# Side-chain changes in a nanobody against a hydantoinase A/oxoprolinase domain protein

Target, from an Entotheonella hydantoinase A/oxoprolinase domain-containing protein: MPKIGPPTVTGGLRLDDAVVRTGRCLFRVGGALESFDTPFYAREKLPLEQPINGPAIILQTDTTTVVPPACRCTAHTDGNLIITLES

Starting nanobody: QVQLQESGGGLVQPGGSLRLSCAASGRIPRLYSMSWFRQAPGKEREFVATAPALGGDNFYADSVQGRFTVSRDNAKNTVYLQMNSLKPEDTAVYYCAIVLLGSRISEPDYWGQGTQVTVSS

The site runs along two stretches of the target, Arg14 to Arg24 and Glu34 to Pro39, both largely strand. The nanobody's CDR1 meets the helical Asp16 and Asp17, CDR2 lies beside Val19 to Arg24, and CDR3 pairs its backbone with Ser35 and Asp37. Numbering is sequential along each chain, rather than by an antibody scheme.

All structures and shifts in binding are computed, not measured. Each step alters two nanobody residues in the parent sequence, the best design up to that point.

Step 1. The changes are proline in place of Leu54, which packs against target Val19, Val20 and Arg21, and leucine in place of Ile105, which lies against target Arg24 and Ser35 to Asp37. With this pair, predicted binding goes down. Leu105 keeps the isoleucine's contacts, whereas Pro54 makes no lasting ones. Proline lacks an amide hydrogen and restricts the loop, which may explain why the backbone hydrogen bond from position 54 to target Thr22 disappears.

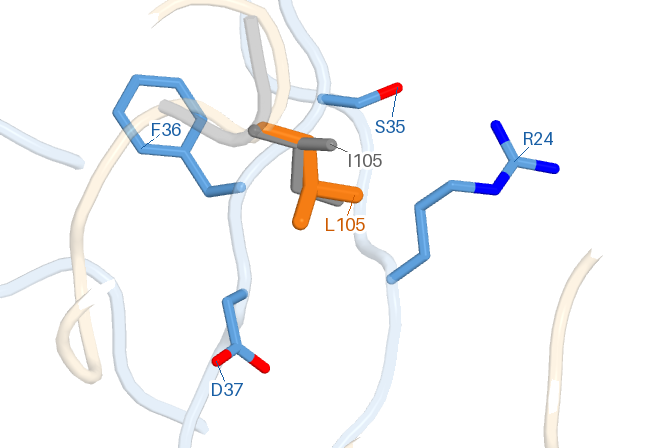
Leucine in place of Ile105 beside target Arg24, Ser35, Phe36 and Asp37, with the old side chain gray, the new one orange and target residues blue. Only one of the repeated predictions is pictured each time, with dashes for its possible hydrogen bonds; some don't hold up in repeat predictions, and the text doesn't count them.

Step 2. Glutamine goes in place of Ala53, which hydrogen-bonds to target Thr22 through the backbone, and asparagine in place of Leu54, the cover for target Val19 to Arg21. If these changes are made, binding is expected to be poorer. Gln53 retains its bond, but Asn54 only grazes Arg21 and Thr22, and the nanobody's Arg104 loses its salt bridge to target Glu34. A short polar amide probably suits the valine patch less well than leucine.

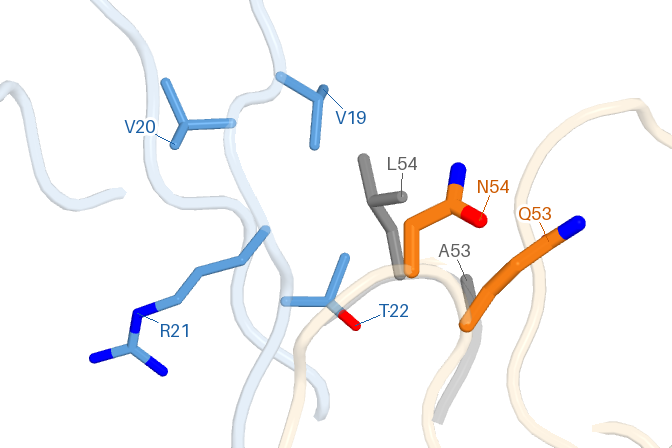
Asparagine in place of Leu54 and glutamine in place of Ala53, with target Val19 to Thr22.

Step 3. This step has arginine in place of Gly56, which skims target Thr22, and tyrosine in place of Arg104, which pairs with target Glu34 and rests on Phe36. Should both be introduced, modelled recognition deteriorates sharply. The nanobody shifts position, and Arg56 finds no steady partner. Tyr104 lies against Glu34 and Phe36 but has no charge to offer. Either that loss or a bulky residue in a glycine-rich turn could be responsible.

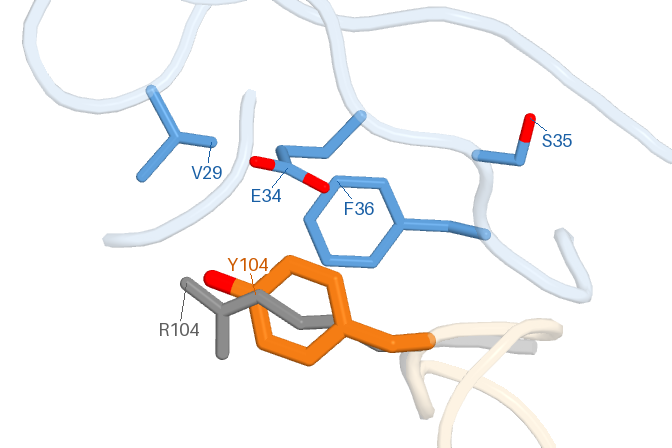
Tyrosine in place of Arg104, with target Val29 and Glu34 to Phe36.

Step 4. Phenylalanine goes in place of Ser103, whose backbone bonds to that of target Asp37, and histidine in place of Ile105, which pairs likewise with Ser35 and packs against the neighboring residues. With these included, the binder is predicted to fall far behind the parent sequence. No reliable bound arrangement emerges. Two rings may crowd a segment that has to lie close to the target strand.

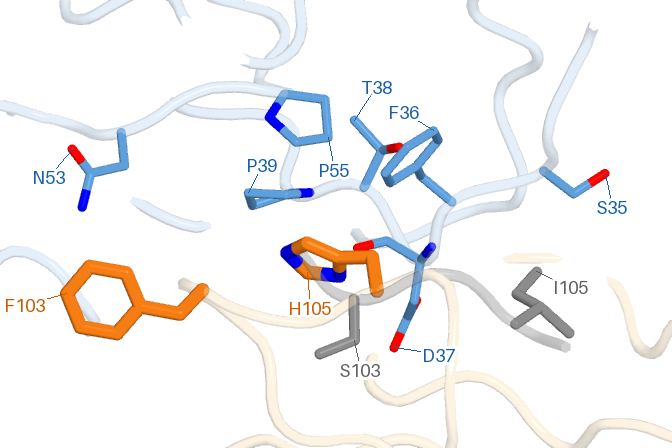
Histidine in place of Ile105 and phenylalanine in place of Ser103, overlaid on the parent pose, with target Ser35 to Pro39, Asn53 and Pro55.

Step 5. The changes are lysine in place of Ser33, a hydrogen-bond partner of target Asp37, and asparagine in place of Arg104, the partner of Glu34 and Phe36. Computed binding drops. Lys33 lies against Asp37 without forming a salt bridge, Asn104 hydrogen-bonds to Glu34 and still meets Phe36, and the nanobody's Phe59 leaves target Arg24. The new residues seem to replace the original polar interactions only in part.

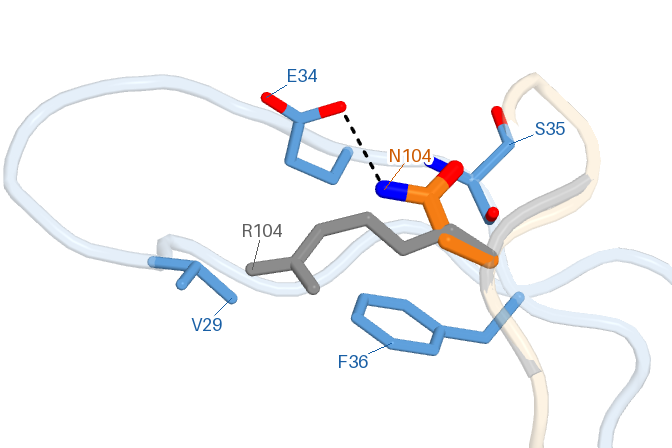
Asparagine in place of Arg104, with target Val29 and Glu34 to Phe36.

Step 6. Valine goes in place of Leu54, which spans target Val19 to Arg21, and threonine in place of Val99, at the fringe of target Asp37. If both are made, binding is likely to be weaker. Thr99 remains peripheral, and the Arg104 salt bridge is lost. Val54 keeps the backbone bond to Thr22 but packs only against Arg21, suggesting that reach matters here as well as hydrophobicity.

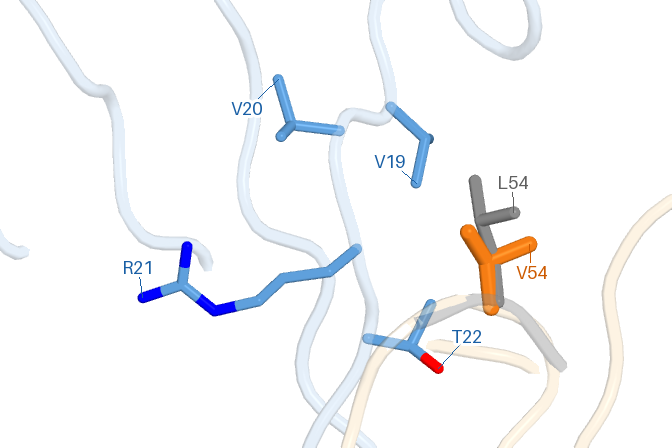
Valine in place of Leu54, with target Val19 to Thr22.

Step 7. This step puts isoleucine in place of Leu100, which scarcely meets target Asp37, and tyrosine in place of Arg104, which engages Glu34 and Phe36. Should the pair be adopted, recognition is predicted to worsen greatly. The complex cannot be modelled with confidence. Tyr104 also accompanies the large loss in step 3, making it the likelier cause, although neither step tests it alone.

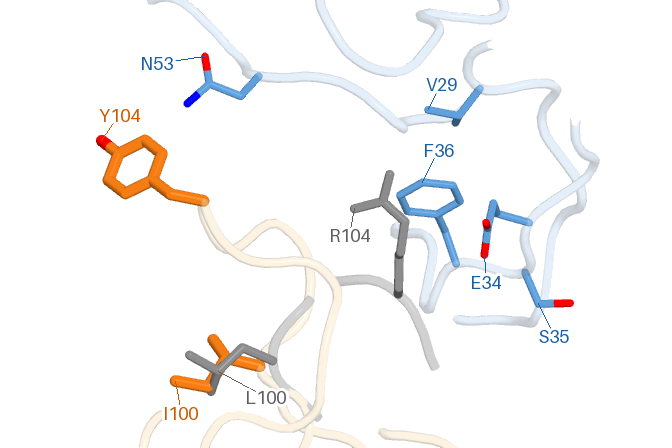
Tyrosine in place of Arg104 and isoleucine in place of Leu100, overlaid on the parent pose, with target Val29, Glu34 to Phe36 and Asn53.

Step 8. Glutamine goes in place of Leu101, which packs on target Thr22 and Pro39, and aspartate in place of Ser106, at the edge of target Glu34. With these present, the binder is expected to underperform the parent sequence badly. Gln101 keeps Pro39 and hydrogen-bonds to target Tyr41, but both it and the nanobody's Ala53 lose Thr22. Asp106 brings a negative charge close to Glu34. Repulsion and lost packing plausibly outweigh the new bond.

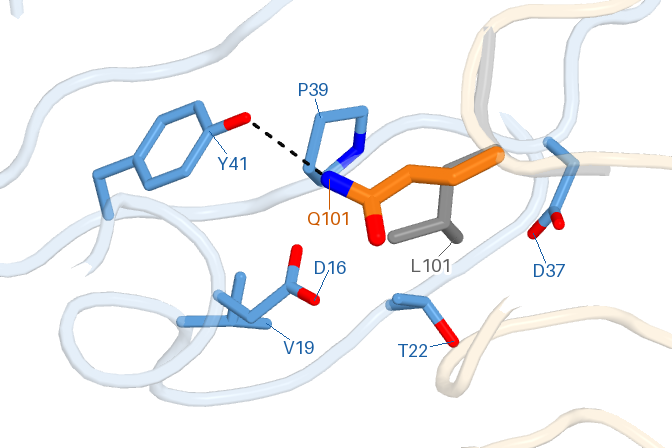
Glutamine in place of Leu101, with target Asp16, Val19, Thr22, Asp37, Pro39 and Tyr41.

Step 9. The changes are histidine in place of Gly55 and alanine in place of Ser106, residues that only brush target Arg21 and Glu34, respectively. Predicted binding stays about level, and the parent sequence is retained. His55 packs against Arg21, while Ala106 has no persistent contact. The effects may be small or may cancel.

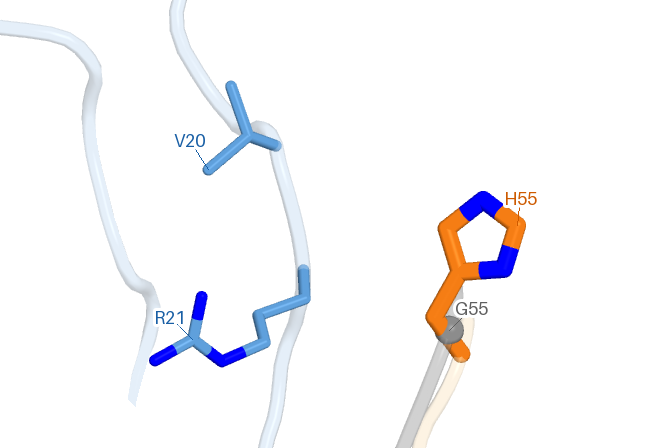
Histidine in place of Gly55, with target Val20 and Arg21.

Step 10. The same two marginal positions, near target Arg21 and Glu34, receive tyrosine in place of Gly55 and valine in place of Ser106. If these are used, binding is likely to be much poorer. No dependable pose is found, so contacts cannot explain the result. Since step 9 accommodates a ring at 55, the larger tyrosine or the branched valine may exceed what these loops tolerate.

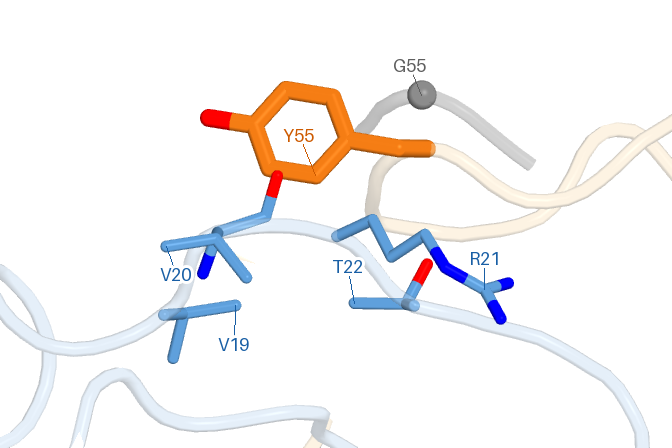
Tyrosine in place of Gly55, overlaid on the parent pose, with target Val19 to Thr22.

Step 11. Glutamate goes in place of Leu31, which rests on target Asp16 and Val19, and leucine in place of Arg104, the partner of Glu34 and Phe36. Should both be made, computed recognition declines steeply. The nanobody's placement becomes uncertain. Together the changes remove a positive charge and add a negative one, probably a poor match for the acidic Asp16, Asp17 and Glu34.

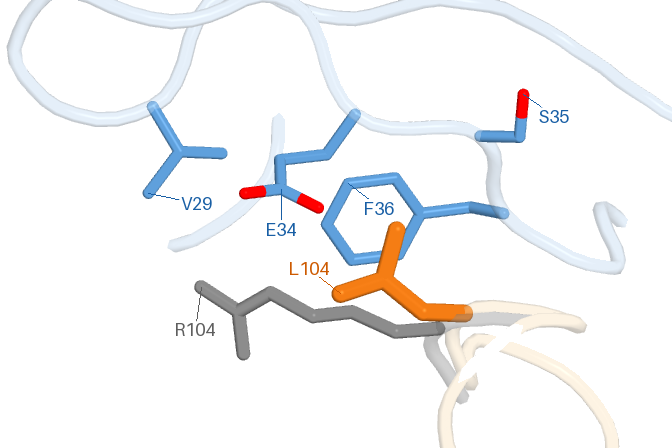
Leucine in place of Arg104, overlaid on the parent pose, with target Val29 and Glu34 to Phe36.

Step 12. This step has glycine in place of Ser33, which bonds to target Asp37, and leucine in place of Arg104, which pairs with Glu34. With both included, the binder is predicted to trail the parent sequence by a wide margin. There is no trustworthy model of the complex. Neither replacement has a polar side chain, so two acidic target residues presumably lose partners at once.

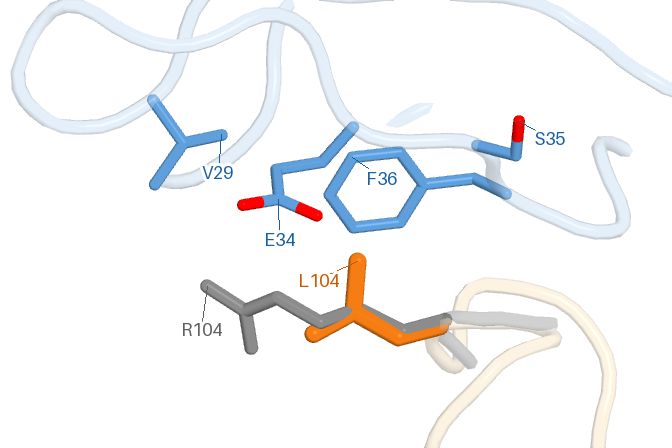
Leucine in place of Arg104, with target Val29 and Glu34 to Phe36.

Step 13. The changes are lysine in place of Ser33, beside target Asp37, and threonine in place of Leu54, over target Val19 to Arg21. Modelled binding falls a long way, and no pose is convincing. Threonine has valine's short reach with added polarity, so it may cover the patch poorly. Lys33, also present in the weaker design of step 5, may contribute.

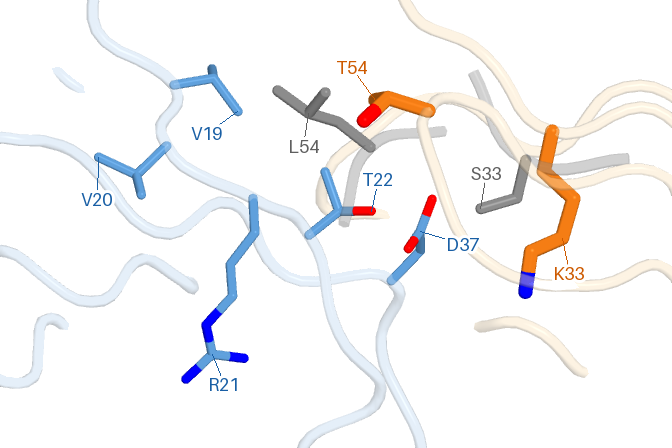
Threonine in place of Leu54 and lysine in place of Ser33, with target Val19 to Thr22 and Asp37.

Step 14. Glutamate goes in place of Leu101, which contacts target Thr22 and Pro39, and serine in place of Arg104, which contacts Glu34 and Phe36. If these changes are made, binding is expected to be far worse. The bound position is unresolved. Glu101 would probably put a charge near target Asp37, while serine offers little surface to Phe36.

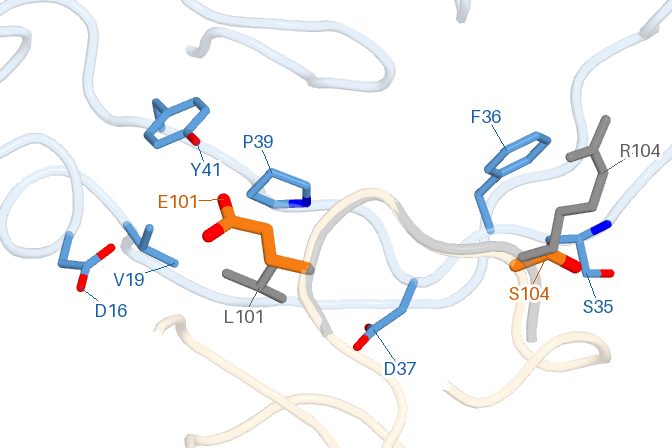
Glutamate in place of Leu101 and serine in place of Arg104, overlaid on the parent pose, with target Asp16, Val19, Ser35 to Asp37, Pro39 and Tyr41.

Step 15. Tyrosine goes in place of Leu31, which rests on target Asp16 and Val19, and glycine in place of Ser103, backbone-bonded to target Asp37. Should both be made, predicted recognition improves, and this design becomes the parent sequence. Tyr31 preserves the packing and adds a hydrogen bond to the Asp16 backbone, while Gly103 keeps its bond. The nanobody's Ser33 and Gly56 gain backbone hydrogen bonds with Asp37 and Thr22, respectively, and Leu101 packs on Asp37. Leu54 loses Val19 and Arg104 loses its salt bridge, so neither contact appears indispensable. The tyrosine's extra bond or the glycine's flexibility may let the loops seat more closely.

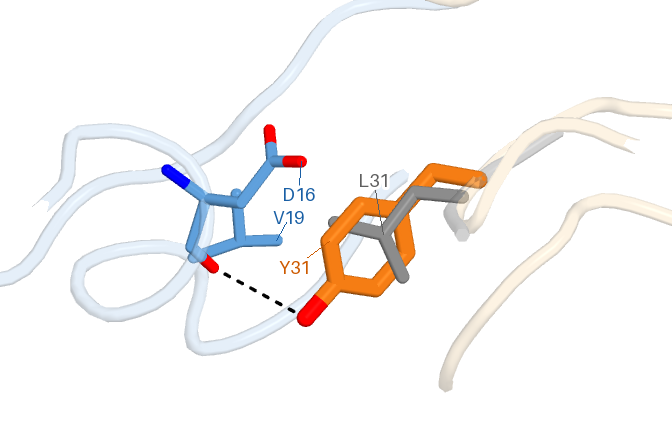
Tyrosine in place of Leu31, with target Asp16 and Val19.

Step 16. The changes are leucine in place of Ile28, which has no regular target contact, and phenylalanine in place of Tyr32, which just reaches target Asp37. With these included, the binder is predicted to outbind the parent sequence, and both are kept. Neither residue gains a contact, but Tyr31 now packs on target Thr22, and Arg104 no longer rests on Glu34. The contacts leave the gain largely unexplained, though a resettling of CDR1 is possible.

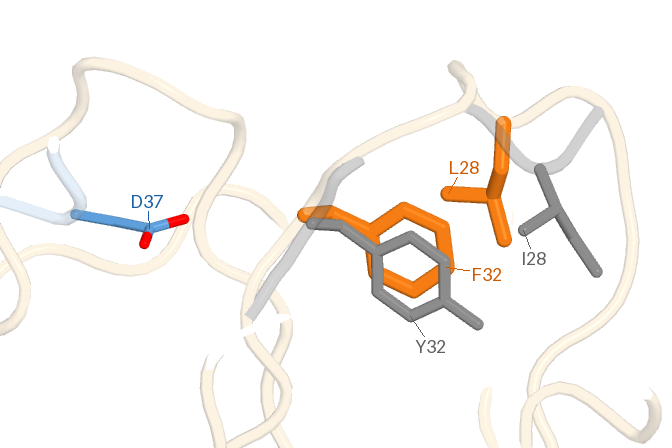
Phenylalanine in place of Tyr32 and leucine in place of Ile28, with target Asp37.

The best design overall carries Leu28, Tyr31, Phe32 and Gly103. Its interface is modelled with confidence, and it is predicted to bind far better than the starting nanobody.

Final sequence: QVQLQESGGGLVQPGGSLRLSCAASGRLPRYFSMSWFRQAPGKEREFVATAPALGGDNFYADSVQGRFTVSRDNAKNTVYLQMNSLKPEDTAVYYCAIVLLGGRISEPDYWGQGTQVTVSS

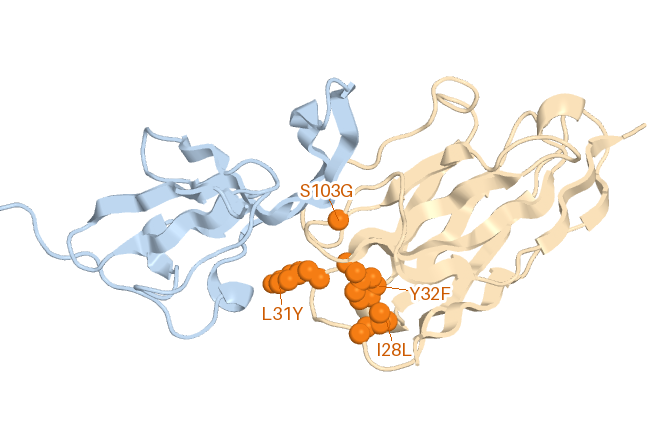
The final complex, with the target pale blue, the nanobody pale orange and side chains that differ from the start as orange spheres.

The predictions favor a binder that meets this target's strands backbone to backbone, with nanobody positions 53, 54 and 56 on target Thr22, 102 and 103 on Asp37, and 105 on Ser35. Hydrophobic side chains surround these bonds: Leu54 on target Val20 and Arg21, Leu101 on Thr22 and Pro39, Ile105 on Arg24 and Phe36, and Phe59 on Arg24. At the acidic end, the models favor Tyr31 over target Asp16 and Val19, with Arg30 paired to Asp17. Small residues suit nanobody positions 33, 103 and 106. Arginine is preferred at 104, since every design replacing it scores lower, although it finally packs on target Phe36 without a salt bridge.

Because all changes come in pairs, individual effects remain inferences. With that limit, the predictions argue against proline or shorter or polar side chains at 54, polar residues at 101, rings at 103 and 105 together, and acidic residues at 31 or 106, where they would face the target's own negative charges.